Questions on a Minibinder for Spermine/Spermidine Acetyltransferase

The target is spermine/spermidine acetyltransferase from Eubacteriales, an enzyme that moves an acetyl group from acetyl-CoA onto polyamines. The sequence used here may be one domain of it.

Target sequence: MKIRRAAGDELLELWGYENIHTASANAKFFCDNITRGNTEFWTLDYDGELIGELYAFYDLEDKDFADGKKTAYLCAFRVRTDFRGQGLGTKLICHVIEHIKDLGYQRISIGVDTTDMANIRLYERLGFTIKVKECTEDPCDRDENMQPRSCPCFWLLYKEV

The site combines two helical stretches, L88 to C94 and A118 to L126, with the loops around F77 to V79 and R84 to G87. It offers greasy patches (F77, L122, L126), positive charges (R84, K91, R121, R125) and exposed loop backbone that can accept or donate hydrogen bonds.

The binder is a 63-residue minibinder, and this is the first template.

Starting binder sequence: MYTLEEITEIVKEFLKNNPTSLTEEELVSLIDRLDSGEIGYDSLNEDQFDAAATFFEKYDGVY

In silico complex, binder last:
Amino acid sequence: MKIRRAAGDELLELWGYENIHTASANAKFFCDNITRGNTEFWTLDYDGELIGELYAFYDLEDKDFADGKKTAYLCAFRVRTDFRGQGLGTKLICHVIEHIKDLGYQRISIGVDTTDMANIRLYERLGFTIKVKECTEDPCDRDENMQPRSCPCFWLLYKEV
Amino acid sequence: MYTLEEITEIVKEFLKNNPTSLTEEELVSLIDRLDSGEIGYDSLNEDQFDAAATFFEKYDGVY
């Protein structure tokens, strides 16, 4: 099992799309940002099967999330159900946190639904202890019109690195 | 937040199927300190991190 960066065509396969032309607006947004170098797609690669994912965005329209210089944003964190409970997700996110710190960023942001107590506790253990603001839109979750999708209220949290 | 008694019972169950270099007493103390917020993952060595990350992923229902 390896932690590595992956390409936009690997995102398309993982999300179940044959090609970029049939992909959702959200998948197109992620792939475009990967191509432009604004987004890193990090994966858990288990003998060619991608069993986990985490995305780092470096510059977004909401500068509280990612501002291109001090703050980077982590999102879309998932581990395949049959691989959960082994610490793999925690290893993945810790790896990416260290990578962003090594790039010279001072802060990392992450979003968590205000009612998701398990992930709130996880992020606190990871050092995401600063509540910045409540949000109802994620700049990295796009609707069919390529606009930020309205979502349940979530906290934007910071970890200082 | 778990009580120390709850942590002790869950750790006993955890160790049946999750071998680690840590003793039961070491793991109970580690989980208690992480759960209370006294420490975070950044302060841990590799063996501590592996055990604690697995523990919380199994019993807290995180991703």
């Amino acid at each position: 099992m390896k932690i590595r960066r992956a390409a936009g065509d690997e995102l398309l396969e993982l999300w179940g799309y044959e090609n970029i032309h049939t992909a959702s607006a959200n998948a197109k947004f992620f792939c475009d940002n990967i191509t432009r170098g604004n987004t890193e797609f990090w994966t858990l690669d288990y003998d060619g099967e991608l069993i986990g994912e985490l995305y780092a965005f470096y510059d977004l329209e909401d500068k509280d999330f990612a501002d291109g210089k001090k703050t980077a944003y982590l999102c879309a964190f998932r581990v395949r159900t049959d691989f959960r409970g082994q610490g793999l997700g925690t290893k993945l996110i810790c790896h990416v946190i260290e990578h962003i710190k090594d790039l010279g960023y001072q802060r990392i942001s992450i979003g968590v639904d205000t009612t998701d107590m398990a992930n709130i506790r996880l992020y606190e253990r990871l050092g995401f202890t600063i509540k910045v603001k409540e949000c109802t839109e994620d700049p990295c979750d796009r609707d069919e019109n390529m606009q930020p999708r309205s979502c349940p209220c979530f906290w934007l949290l910071y970890k200082e690195v | 937040m778990y009580t120390l008694e709850e942590i002790t019972e869950i750790v006993k169950e955890f160790l049946k199927n999750n071998p680690t270099s840590l003793t039961e007493e070491e793991l109970v103390s580690l989980i208690d300190r992480l759960d209370s917020g006294e420490i975070g993952y950044d302060s841990l060595n590799e063996d501590q991190f592996d055990a604690a990350a697995t523990f919380f992923e199994k019993y807290d229902g995180v991703y």

Its third helix supplies most of the interface: F49, D50, A53, T54, F56, E57, K58 and D60. Y41 and D42 sit in the loop before that helix, V62 and Y63 in the tail after it. Structures and outcomes alike are computed, not measured: whether a mutation helps, harms or leaves binding alone is a prediction. Each trial below is compared with the template of the moment, and a mutation is carried forward only when the text says so.

F14 lies on the binder's helix 1 and has no steady contact with the target. How does F14Y rank against the template? It ranks level, and the template stays. Y14 also finds no steady partner on the target, and only small contact changes appear elsewhere. A residue away from the interface probably has little direct influence on it.

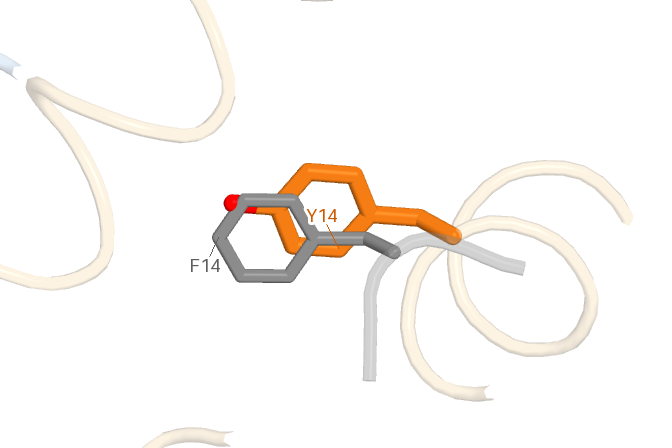
The F14Y mutation in close-up, old side chain gray and new one orange, with no target residue close enough to be drawn. Each close-up shows one of several predicted models, with close polar atoms joined by dashes; the text follows the consensus of the predictions, so the two can differ.

A53, on helix 3, is a small residue resting against the target's T90. What does A53E do? The variant ranks far lower, so A53 stays. The prediction gives no trustworthy placement for E53, so there are no new contacts to read. A likely reason is size and charge: glutamate is much bulkier than alanine and brings a negative charge to a spot that held a small, neutral side chain.

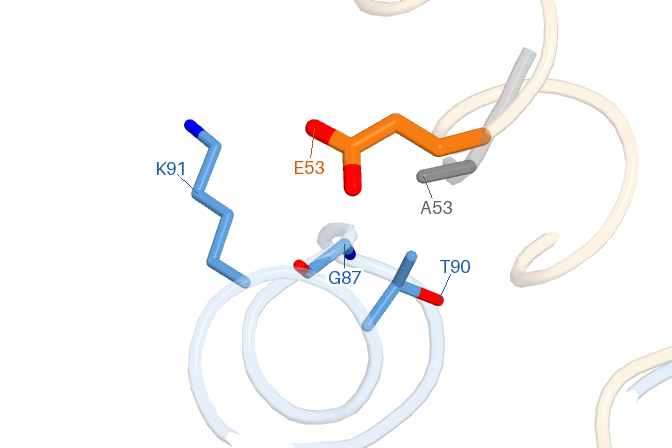
The A53E mutation in close-up, with the target's G87, T90 and K91.

F56, further along helix 3, lies against the target's R125. Could an acid do better beside that positive charge, as in F56D? This one ranks far lower, and the template is unchanged. Again no reliable pose emerges. Opposite charge alone does not seem to make up for the broad aromatic surface that the small aspartate lacks.

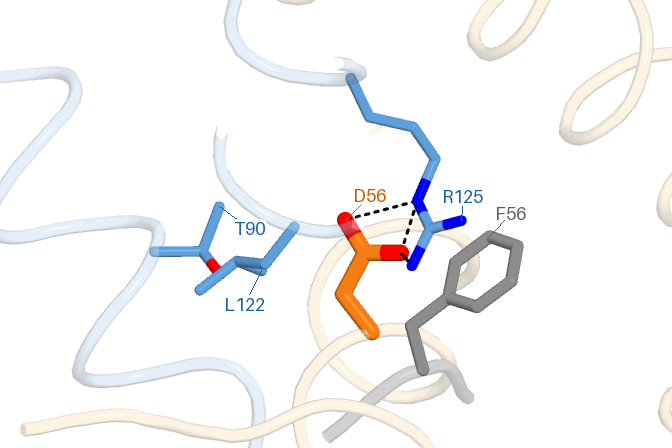
The F56D mutation in close-up, with the target's T90, L122 and R125.

What if position 56 stays greasy but loses its ring, as in F56I? The old residue is the same F56 against R125. The variant ranks lower, though not as drastically as the aspartate did, and F56 is kept. I56 still touches R125, while Y41 loses its hydrogen bonds to R125 and D42 its salt bridge with the target's K159. The missing aromatic ring is a plausible cause, since a flat ring can sit well against arginine.

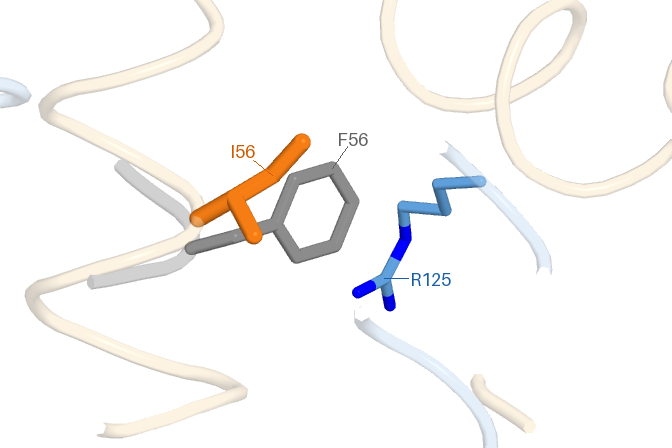
The F56I mutation in close-up, with the target's R125.

Now two helix 3 mutations arrive together, A53S+E57Q. A53 touches T90; E57 touches G85 and G87, and its side chain hydrogen-bonds to T90 and to the backbone of G87, G89 and T90. Where does the pair rank? Far lower, and neither mutation is kept. No dependable pose is available. Glutamine removes the negative charge of E57, which may matter, but the pair cannot show which mutation does the harm.

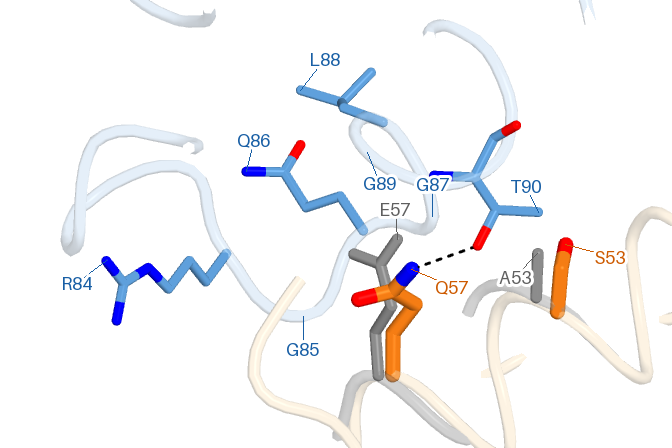
The A53S and E57Q mutations in close-up, with target residues R84 to T90.

The tail comes next, with V62A+Y63L. V62 touches the target's A118 and L122, and Y63 touches F77 and R84. Does trimming both side chains help? The pair ranks higher, and both mutations enter the template. Yet A62 and L63 touch the same target residues as their predecessors, so the contacts do not explain the gain, nor does this trial say which mutation earns it.

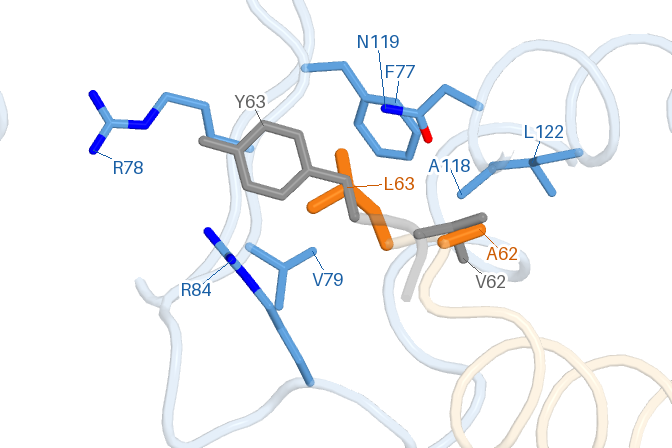
The V62A and Y63L mutations in close-up, with the target's F77, R78, V79, R84, A118, N119 and L122.

Two aromatic swaps follow, F56Y+L63Y. In the template, F56 touches R125 and L63 touches F77 and R84. How does the variant rank? It ranks far lower, and both positions keep their template residues. Y56 still touches R125, and Y63 gains partners: it reaches F77, V79, R84 and G89, its side chain hydrogen-bonds to the backbone of T90, and its own backbone bonds to R84 and N119. More contacts do not bring a better rank here, and the contact list does not say why.

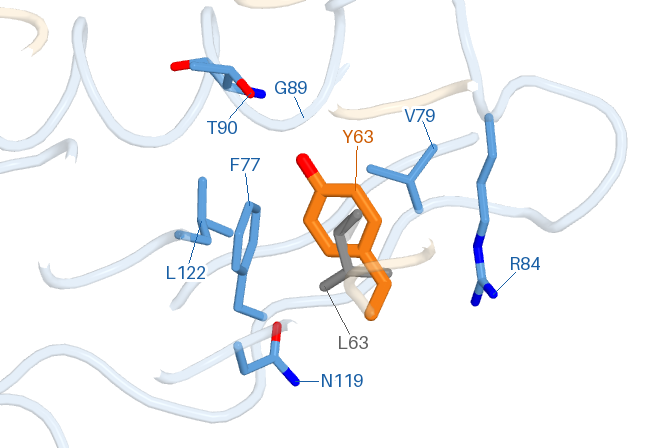
The L63Y mutation in close-up, with the target's F77, V79, R84, G89, T90, N119 and L122.

A62 touches A118 and L122. Should valine return there, as A62V, now that L63 is its neighbor? The variant ranks higher and becomes the template. V62 touches A118, N119 and L122, while L63 adds contacts with G89 and L122 and a backbone-to-backbone hydrogen bond with G85. Valine's larger greasy surface probably suits this patch better. The template now differs from the starting binder only by Y63L, so that mutation is favorable by itself.

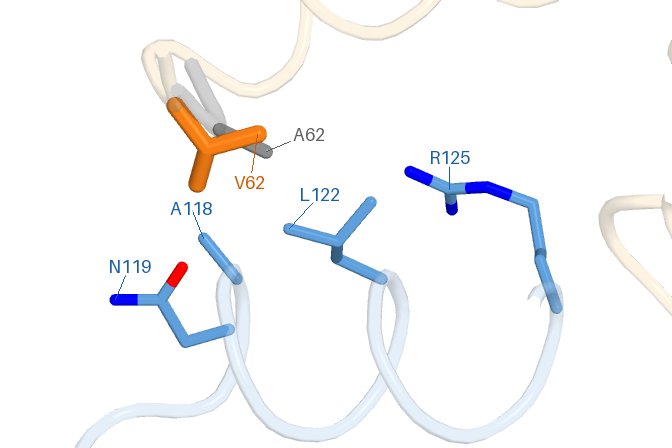
The A62V mutation in close-up, with the target's A118, N119, L122 and R125.

Y41, in the loop before helix 3, touches T90, R125 and L126 and hydrogen-bonds to R125 through both its backbone and its side chain. What does Y41F, which removes just the hydroxyl, do to the rank? The variant falls far lower, and Y41 stays. F41 keeps the packing and the backbone bond, but the side-chain bond to R125 is gone. Losing that polar group is the likely reason.

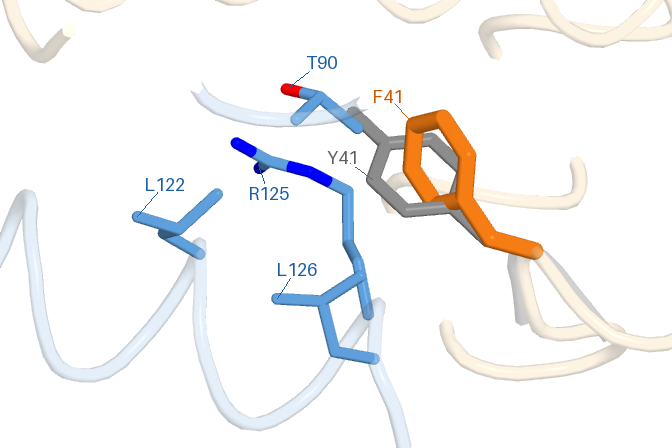
The Y41F mutation in close-up, with the target's T90, L122, R125 and L126.

T8 on helix 1 and Y59 on helix 3 have no steady target contact. Can T8V+Y59M matter at all? The pair ranks higher, and both mutations are carried forward. Neither new residue touches the target steadily, and the interface even loses Y41's hydrogen bonds to R125 and D42's salt bridge with K159. The contacts leave the gain unexplained; an indirect effect through the binder's own fold is possible, and the two mutations are not separated.

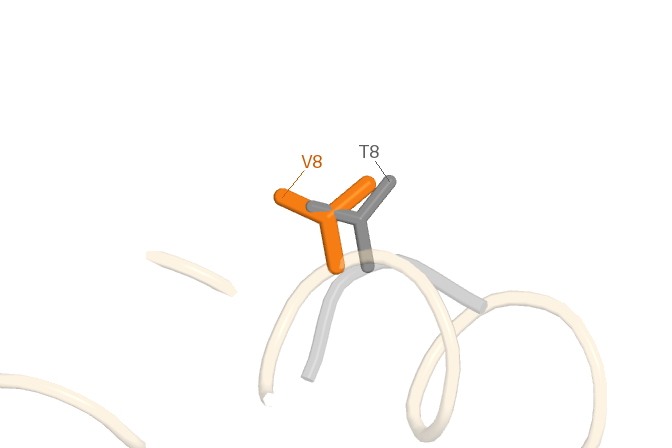
The T8V mutation in close-up, with no target residue close enough to be drawn.

How does helix 3 fare with two of its aromatics replaced by polar residues, F49S+F56Q? F49 touches T90, K91 and C94; F56 touches R125. The variant ranks far lower, and both phenylalanines remain. No pose can be trusted. Serine and glutamine give up greasy aromatic surface, a likely cost, though the share of each is unknown.

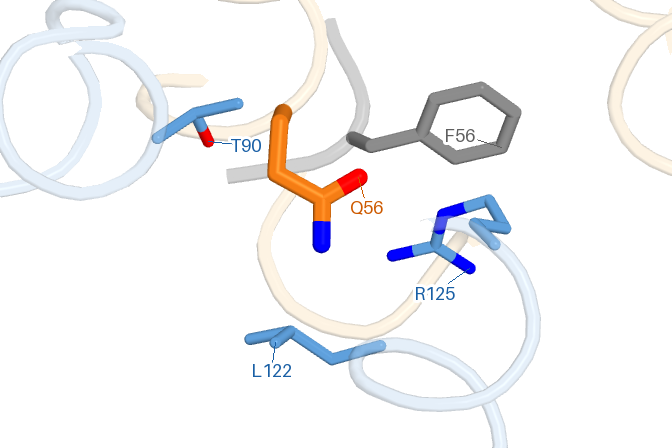
The F56Q mutation in close-up, laid onto the earlier design's pose, with the target's T90, L122 and R125.

D60 forms a salt bridge with R125, and L63 touches F77, G89 and L122 while sharing a backbone bond with G85. Where does D60E+L63Y land? Far lower, so D60 and L63 stay. E60 bridges both R121 and R125, and Y63 touches F77, R78, V79, N119 and L122, with its side chain bonded to the backbone of F77. Y41 and D42 even recover their lost polar contacts, but V62 loses L122. Since charge is preserved at 60, the tyrosine may be the problem, but the pair does not prove it.

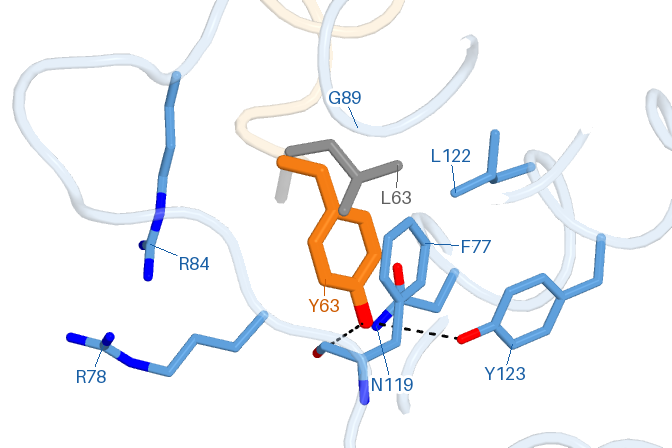
The L63Y mutation in close-up, with the target's F77, R78, R84, G89, N119, L122 and Y123.

The template has changed since F14Y was first tried, though F14 still has no steady target contact. Does the mutation behave differently now? It ranks level again, and F14 is retained. Y14 remains without a steady partner, which fits a position away from the interface.

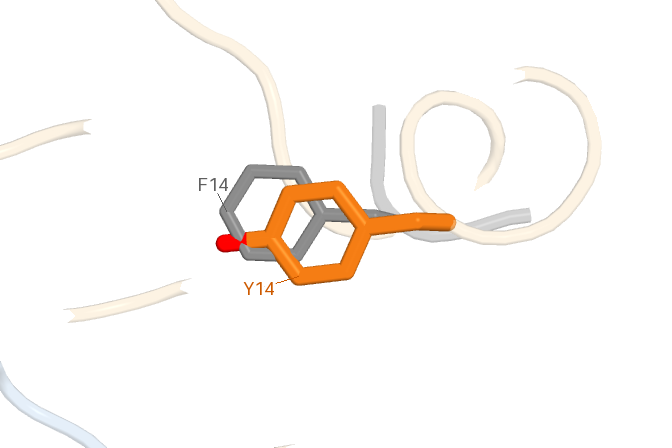
The F14Y mutation in close-up on the later template, with no target residue close enough to be drawn.

What about Y41F+L63Y? In this template Y41 touches T90, R125 and L126 without a listed hydrogen bond, and L63 has the contacts described above. The variant ranks far lower and is set aside. F41 keeps its packing and gains a backbone bond with R125; Y63 touches F77, R78, V79 and L122, keeps the G85 bond and adds one to the target's Y123. Y41F alone already ranked far lower, so the missing hydroxyl probably contributes.

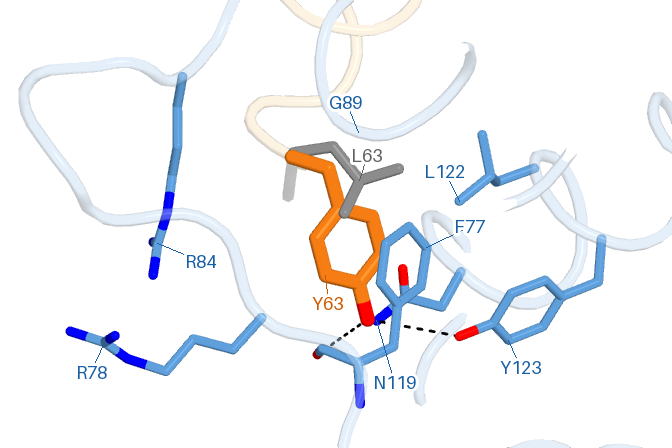
The L63Y mutation in close-up, with the target's F77, R78, R84, G89, N119, L122 and Y123.

S43, in the loop, and D47, on helix 3, have no steady target contact. Do S43K+D47E change anything? The variant ranks level, and the template stands. K43 and E47 reach no steady partner either, so the added positive charge at 43 and the longer acid at 47 probably meet little of the target.

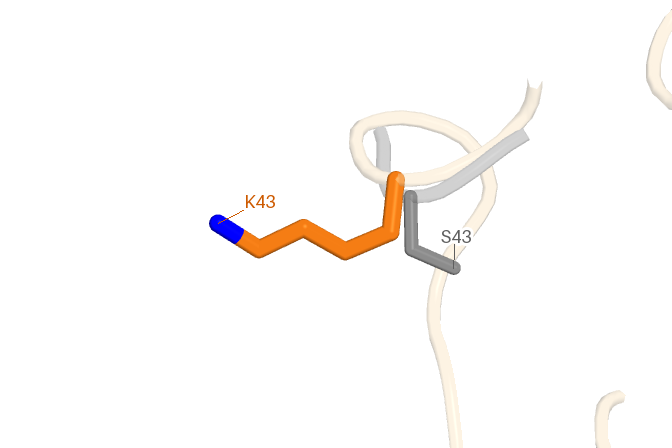
The S43K mutation in close-up, with no target residue close enough to be drawn.

A53 touches T90, and E57 touches G85 and G87 while its side chain bonds to T90 and to the backbone of Q86, G87, G89 and T90. Can shorter acids serve, as in A53D+E57D? They rank far lower, and neither is kept. D53 hydrogen-bonds to T90, but D57 retains only G85 and the G87 backbone, and D50 loses its salt bridge with K91. Aspartate's shorter side chain probably cannot span what glutamate does, though D53 may share the blame.

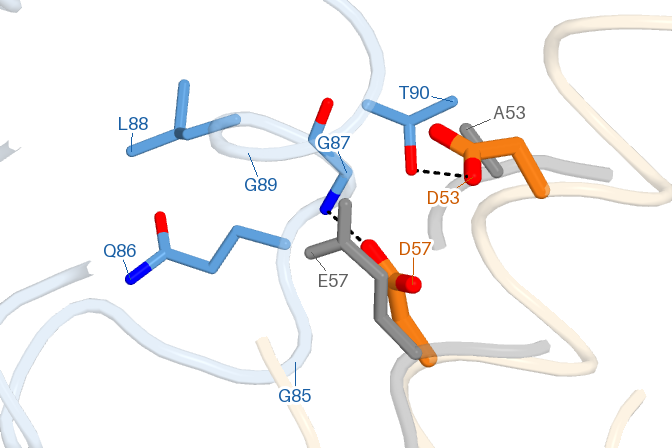
The A53D and E57D mutations in close-up, with target residues G85 to T90.

Y41F returns beside a different partner, Y41F+F56Y. Y41 touches T90, R125 and L126; F56 touches R125. What happens to the rank? It drops far lower, and both template residues stay. The two new side chains keep those same contacts and D60 gains R121, but K58 loses its bond to the G85 backbone and V62 loses L122. Y41F is costly alone, so it may account for much of this; F56Y remains unjudged.

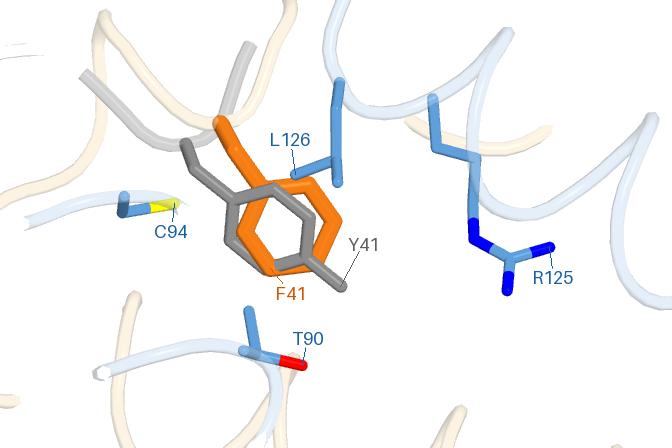
The Y41F mutation in close-up, with the target's T90, C94, R125 and L126.

F56D+L63I revisits two positions: F56 against R125, and L63 against F77, G89 and L122 with its backbone bond to G85. Does the pair rank higher or lower? Far lower, and the template holds. D56 does form a salt bridge with R125 this time, while I63 keeps L63's contacts and adds V79. Y41 loses R125, and V62 loses L122. Even with its charge paired, aspartate probably offers too little greasy surface at 56.

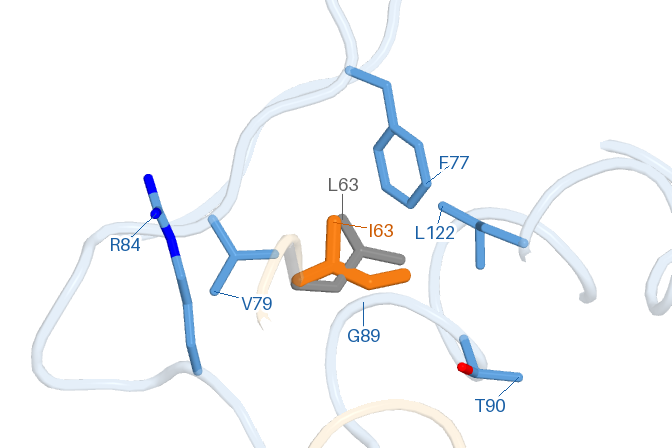
The L63I mutation in close-up, with the target's F77, V79, R84, G89, T90 and L122.

The best design overall is therefore the template carrying T8V, Y59M and Y63L, with V62 as at the start. It ranks far higher than the starting binder, and its modelled interface is confident.

Final binder sequence: MYTLEEIVEIVKEFLKNNPTSLTEEELVSLIDRLDSGEIGYDSLNEDQFDAAATFFEKMDGVL

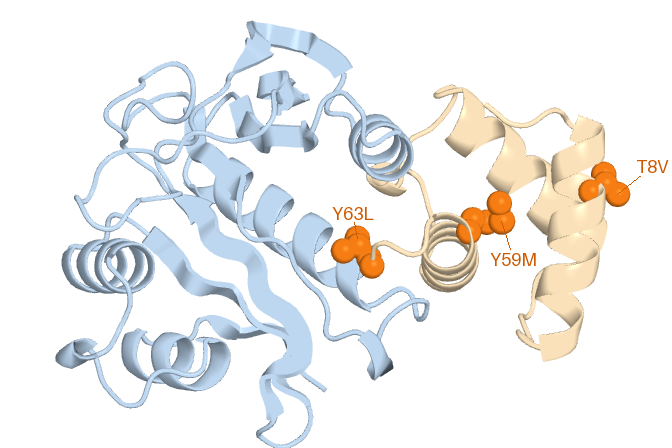
The whole final complex, target pale blue and binder pale orange, with the side chains that differ from the start as orange spheres.

What, then, does this target want from a binder? The predictions favor a helix with a small, neutral residue at 53 against T90, where glutamate is costly alone and serine or aspartate fail in pairs. They favor phenylalanine at 56 beside R125: isoleucine ranks lower and aspartate far lower, while tyrosine and glutamine were seen only in company. Glutamate at 57 looks well suited to the G85 to T90 loop, but its replacements always came with a change at 53.

In the flanking segments, they favor tyrosine at 41, hydroxyl included, although the final model lists no hydrogen bond from it. They favor valine over alanine at 62, and leucine over tyrosine at 63, against the greasy patch around F77 and L122. F49, with its contacts to T90, K91 and C94, and the acids D50 and D60, facing K91 and R125, look useful but lack a test of their own.

What to avoid is bulk or charge at 53, the loss of aromatic surface at 56, and the assumption that more contacts mean stronger predicted binding. Positions 14, 43 and 47 appear tolerant of the changes tried, while the gain from T8V+Y59M is a reminder that residues off the interface can matter for reasons the contacts do not show.